# Side-chain replacements in a minibinder against an AP2 domain-containing protein

The starting design is a 64-residue helical minibinder that sits against the strands and adjoining loops of an AP2 domain-containing protein from unclassified Caudoviricetes. All structures and effects described here are predicted rather than measured, and real binding may differ.

Target sequence: MNKKRLVYGVGINDNPYPVTRYEISYVNKVKTRKRVWICPYYRRWLGILERCYSEGLHKRFPSYRGCTLSEEWKTFSCFRLWLEKAETSIPEGFTLADLEIDKDIKCGFSEKVYSETTCTLVHPKVNSFLRGIDNKNQQGLPFGVSQPKDHNSKRYTATITDIISGKRRYIGAFYCPNEAHRAWVNAKLEHLSYLKEHGFLWEECVEESIKLKLTNMYSNTM

Starting binder: MTKEEKIELMNLLMSRDMSDEEINKLSDEVYYYADNESEDYEKFVKWLKENGLYEKYEEFKKSI

Binder residues I7, M10 and N11 in the first helix, and M14 in the following loop, gather around target Y170, with N11 hydrogen bonding to its backbone. Along the binder's second helix, D20 pairs with target R168, N24 hydrogen bonds to target S146 and T157, and S27 to target Y170. Farther along, binder D28 reaches target S153, and binder Y31 lies against target R155 and A173.

Each mutant carries replacements in the binder and is compared with the parent sequence, the best design so far.

## 1. D20N

With D20N, the modelled interaction stays about the same. At the start of the second helix, aspartate forms a salt bridge with target R168, whereas asparagine offers a hydrogen bond. Binder E21 also comes near the like-charged target D150. A neutral polar partner appears adequate for R168, but brings no advantage, and the parent sequence is unchanged.

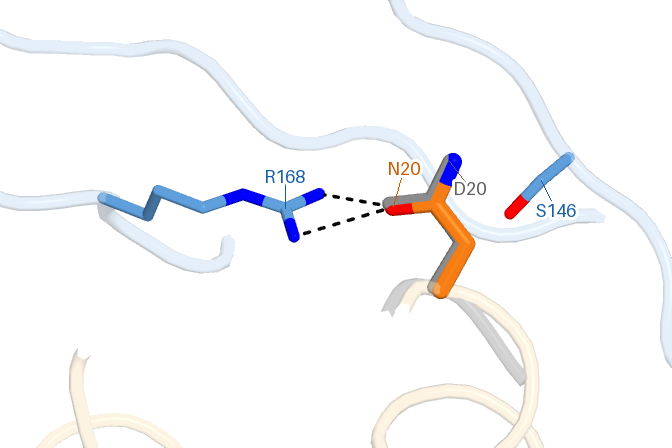
D20N beside target S146 and R168, with the old side chain gray, the new one orange and target residues blue. Dashes in these pictures mark polar contacts in a single prediction; the text follows the consensus of the predictions, so the two can differ.

## 2. Y31W

The replacement Y31W makes the modelled interaction stronger. Tryptophan keeps this second-helix position against target R155 and A173 and adds a hydrogen bond to target Y170. Nearby, binder S27 gains a hydrogen bond to target T157, and binder D28 settles against target P148 and H151. The indole, a broad ring with its own hydrogen bond donor, probably seats the helix more snugly. W31 is carried forward.

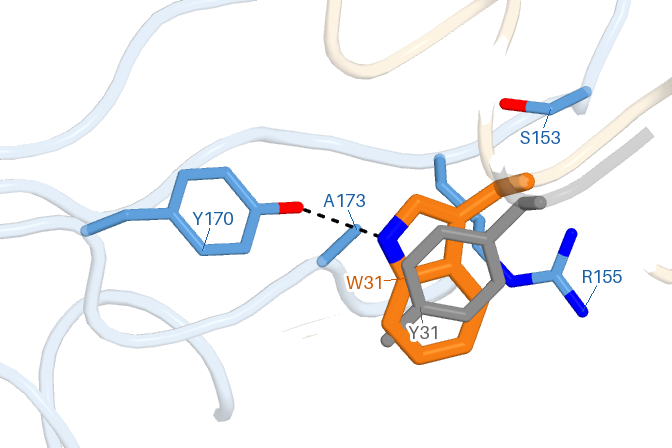
Y31W with target S153, R155, Y170 and A173.

## 3. S27R

Under S27R, the modelled interaction becomes much weaker. Serine, midway along the second helix, touches target Y170 and hydrogen bonds to it and T157. Arginine bonds to target S153 and T157 but gives up the bond to Y170. Although some contacts appear, binder I7, N24 and D28 lose their packing against target G172, Q147 and P148, respectively. The long side chain seems to fit only at its neighbours' expense, and S27 stays.

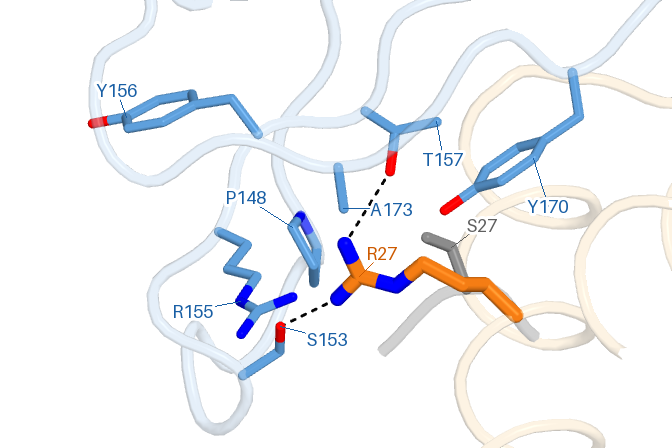
S27R among target residues including S153, T157, Y170 and A173.

## 4. M14W and R16Q

Combining M14W with R16Q gives a far weaker modelled interaction. Both lie in the loop after the first helix, where methionine rests on target R168 and Y170 and arginine grazes target S165 through R168. The mutant cannot be placed reliably on the target. A rigid indole may not fit where flexible methionine does, but the two replacements cannot be judged separately. Neither is kept.

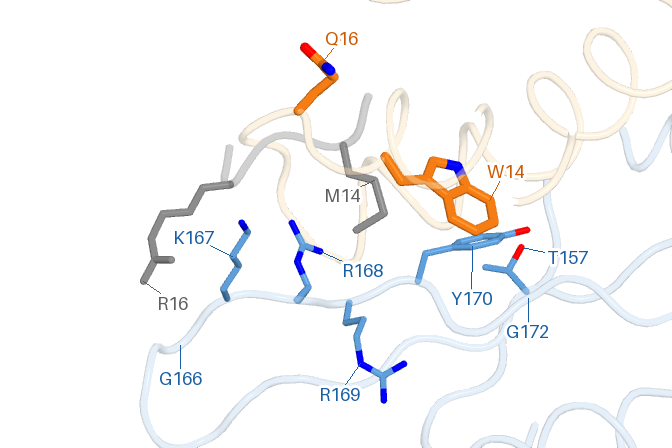
M14W and R16Q laid onto the parent's pose, near target G166, K167, R168 and Y170.

## 5. I7T and E21Y

When I7T accompanies E21Y, the modelled interaction weakens sharply. In the first helix, isoleucine spans target Y170 and G172, while the shorter threonine reaches only Y170. Position 21 in the second helix trades a glancing contact with target K149 for one with D150. Binder S27 also loses its bond to target T157, and binder D28 its packing against target P148 and H151. Reduced nonpolar contact at position 7 is a plausible cause, though E21Y may contribute. The parent sequence stands.

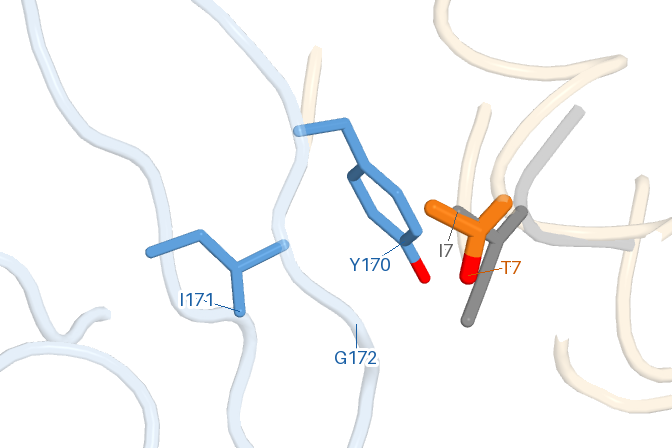
I7T against target Y170, I171 and G172.

## 6. N11E and R16Q

The mutant carrying N11E and R16Q has a much weaker modelled interaction and is set aside. In the parent sequence, N11 hydrogen bonds to the backbone of target Y170, while R16 only brushes the target. No dependable pose emerges for the mutant. Glutamate lacks asparagine's amide donor and may suit that backbone poorly. However, R16Q was also present in mutant 4 and could contribute to both losses.

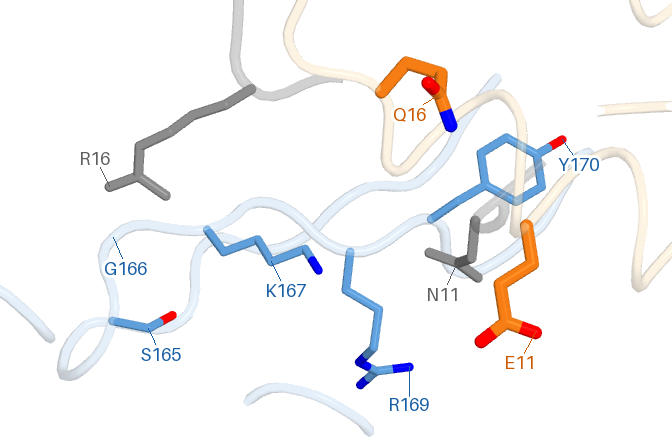
N11E and R16Q superimposed on the parent's pose, with target S165, G166, K167, R169 and Y170.

## 7. I7E

On its own, I7E leaves the modelled interaction far weaker. Isoleucine covers target Y170 and G172, whereas with glutamate the binder's position becomes uncertain. An aromatic ring and a glycine offer little to compensate a carboxylate for losing water, which probably explains the result. I7 is retained.

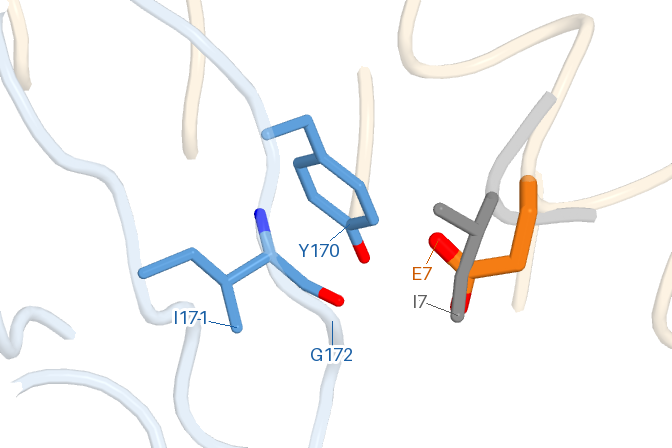
I7E laid onto the parent's pose beside target Y170, I171 and G172.

## 8. N24D and S27L

Together, N24D and S27L greatly weaken the modelled interaction. The original residues, a turn apart on the second helix, both hydrogen bond to target T157, with N24 also bonding to target S146 and S27 to target Y170. The mutant has no trustworthy placement. Aspartate removes a donor and leucine replaces a hydroxyl with nonpolar bulk, so either might disrupt this network. Both are discarded.

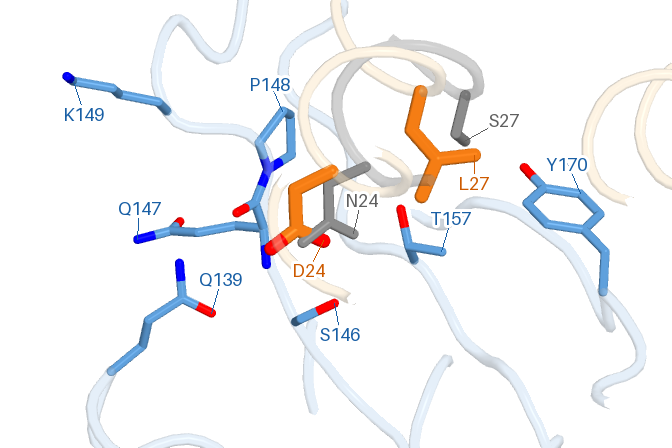
N24D and S27L on the parent's pose, near target S146, Q147, P148, T157 and Y170.

## 9. I7S and N24Y

Pairing I7S with N24Y makes the modelled interaction much weaker, and the parent sequence is kept. The mutant's pose is too uncertain to yield contacts. Serine would offer target Y170 and G172 less surface than isoleucine does, while tyrosine may be too large for asparagine's place among target S146, Q147, P148 and T157. Either replacement could be responsible.

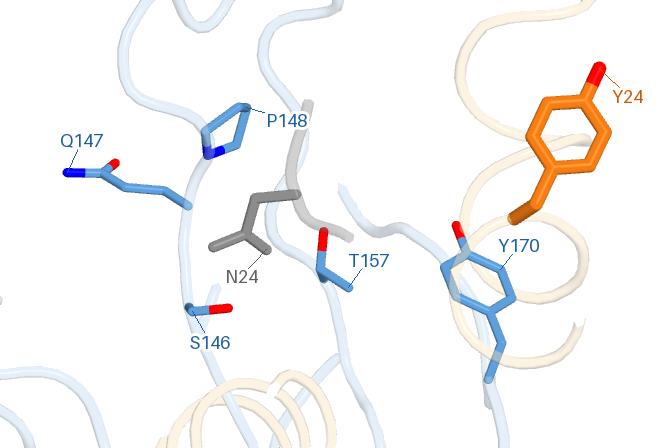
N24Y overlaid on the parent's pose, with target S146, Q147, P148, T157 and Y170.

## 10. I7W and W31I

With I7W and W31I, the modelled interaction is far weaker. The exchange puts a bulky ring where isoleucine meets target Y170 and G172, and removes the indole that lies on target R155 and A173 and bonds to Y170. No reliable arrangement is predicted. Crowding at one site and lost contact at the other are both possible, and neither replacement is adopted.

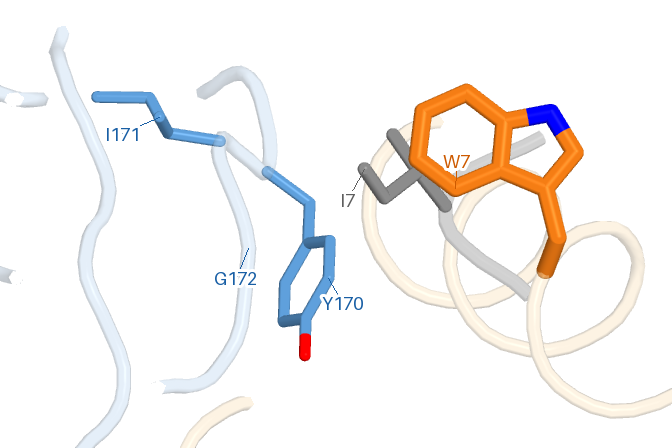
I7W placed on the parent's pose next to target Y170, I171 and G172.

## 11. I7W

The single replacement I7W produces a much weaker modelled interaction. Isoleucine's fit against target Y170 and G172 again gives way to an uncertain pose, now with binder W31 intact. I7W is therefore sufficient for a large loss, although this does not show that W31I is harmless. Position 7 appears to need a suitable shape as well as hydrophobicity, and it remains isoleucine.

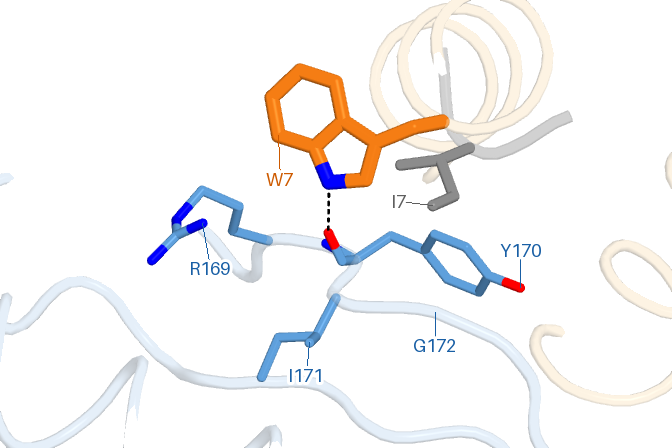
I7W with target R169, Y170, I171 and G172.

## 12. S27F

After S27F, the modelled interaction gets far weaker. Phenylalanine cannot make serine's hydrogen bonds to target T157 and Y170, and the binder finds no well-defined position. As with arginine, the likely difficulty is a large side chain in a space suited to a small polar one. Serine is kept.

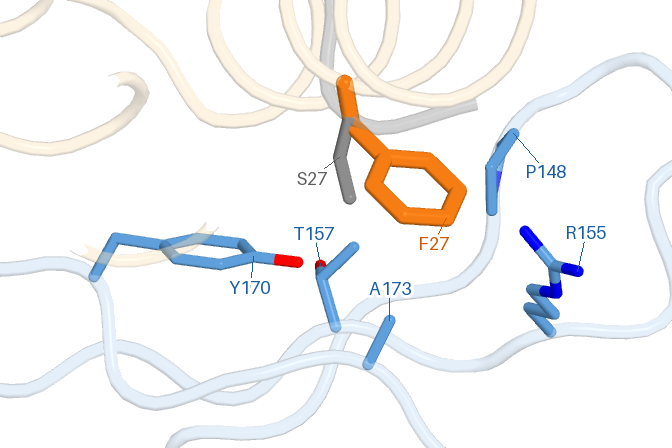
S27F near target P148, R155, T157, Y170 and A173.

## 13. I7M and N11Q

Introducing I7M and N11Q weakens the modelled interaction greatly. Methionine retains contact with target Y170 but loses G172. Glutamine keeps the backbone hydrogen bond to target Y170 and adds one to R168, yet leans on R169 instead of Y170. Binder S27 loses its bond to target T157. These longer side chains may shift how the first helix sits, though their effects are not separated. An added hydrogen bond does not ensure a gain, and the parent sequence stays.

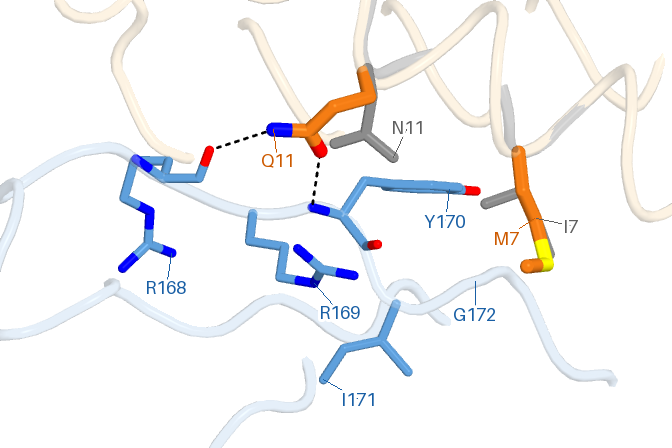
I7M and N11Q along target R168 through G172.

## 14. L12F and N51Q

With L12F and N51Q, the modelled interaction gets stronger. Position 12 lies in the first helix and position 51 in the third, and neither touches the target consistently before or after replacement. The contacts therefore do not explain the gain. An effect on the binder's own fold is possible, but neither replacement can be credited alone. Both enter the parent sequence.

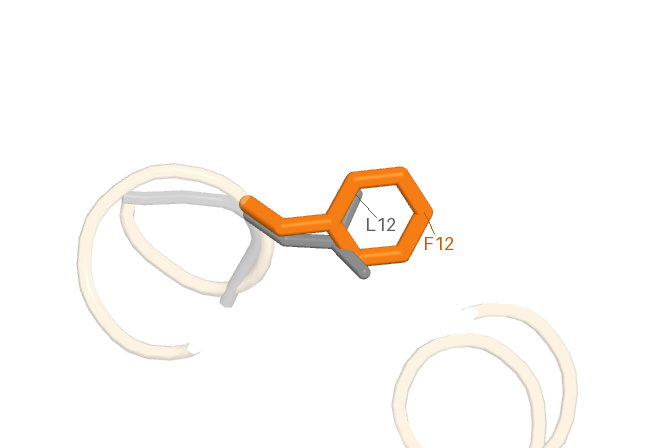
L12F, with no target residue close enough to be drawn.

## 15. I23L and Y33F

The replacements I23L and Y33F, both in the second helix, yield a much weaker modelled interaction. Isoleucine rests against target R168, whereas leucine only skims target T157, T159 and R168. Position 33 has no lasting target contact in either form. Binder K25 also loses a salt bridge with target D150, and binder D28 its packing against target N152. Altered branching at position 23 may loosen the helix's fit, though an indirect effect of Y33F cannot be excluded. Neither is retained.

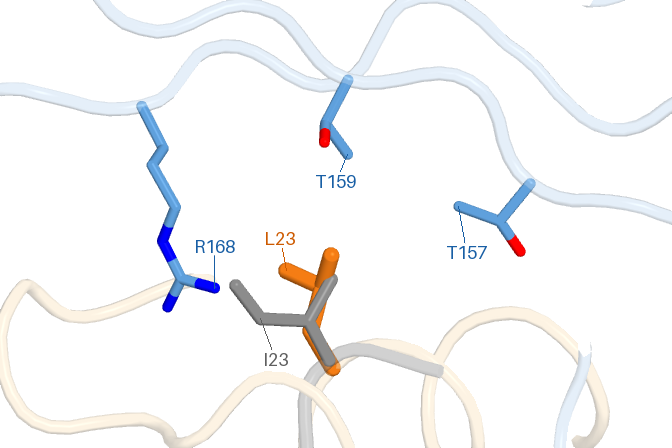
I23L beside target T157, T159 and R168.

## The resulting design

The best design is mutant 14, which carries L12F, Y31W and N51Q. Its modelled interaction is much stronger than that of the starting design, and its interface is predicted with confidence.

Final binder: MTKEEKIELMNFLMSRDMSDEEINKLSDEVWYYADNESEDYEKFVKWLKEQGLYEKYEEFKKSI

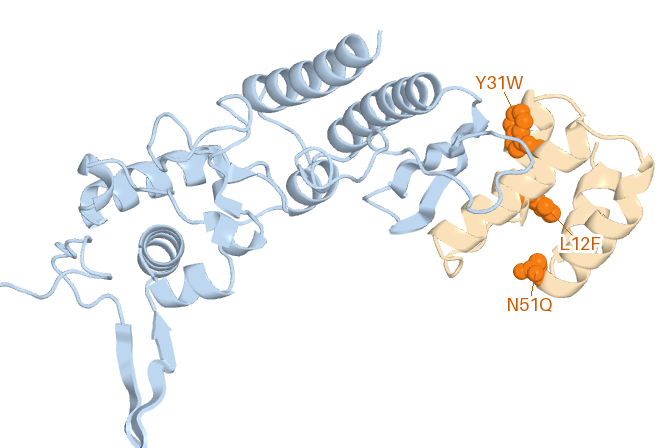
The whole final complex, with the target pale blue, the binder pale orange and side chains that differ from the start as orange spheres.

## What this target wants from a binder

The predictions favor a binder that surrounds target Y170. Isoleucine at position 7 and methionines at 10 and 14 supply nonpolar contact, N11 bonds to the target backbone, and a small hydroxyl side chain at 27 links target Y170 and T157. At 31, tryptophan is preferred to tyrosine, covering target R155 and A173 while bonding to Y170.

Around this centre, the favored design places I23 against target R168, with aspartate or asparagine apparently acceptable at 20. The amide of N24 meets target S146 and T157, binder K25, D28 and Y32 engage the target loop from D150 to S153, and binder D35 pairs with target R155.

The predictions most clearly disfavor negative charge or a bulky ring at binder position 7, and large side chains at 27. Replacements at 11, 14, 16, 21, 23, 24 and 33 fare poorly only as tested in pairs, so the case for preserving each is less certain. Positions away from the interface, such as 12 and 51, can be worth varying while the contacting side chains are held fixed.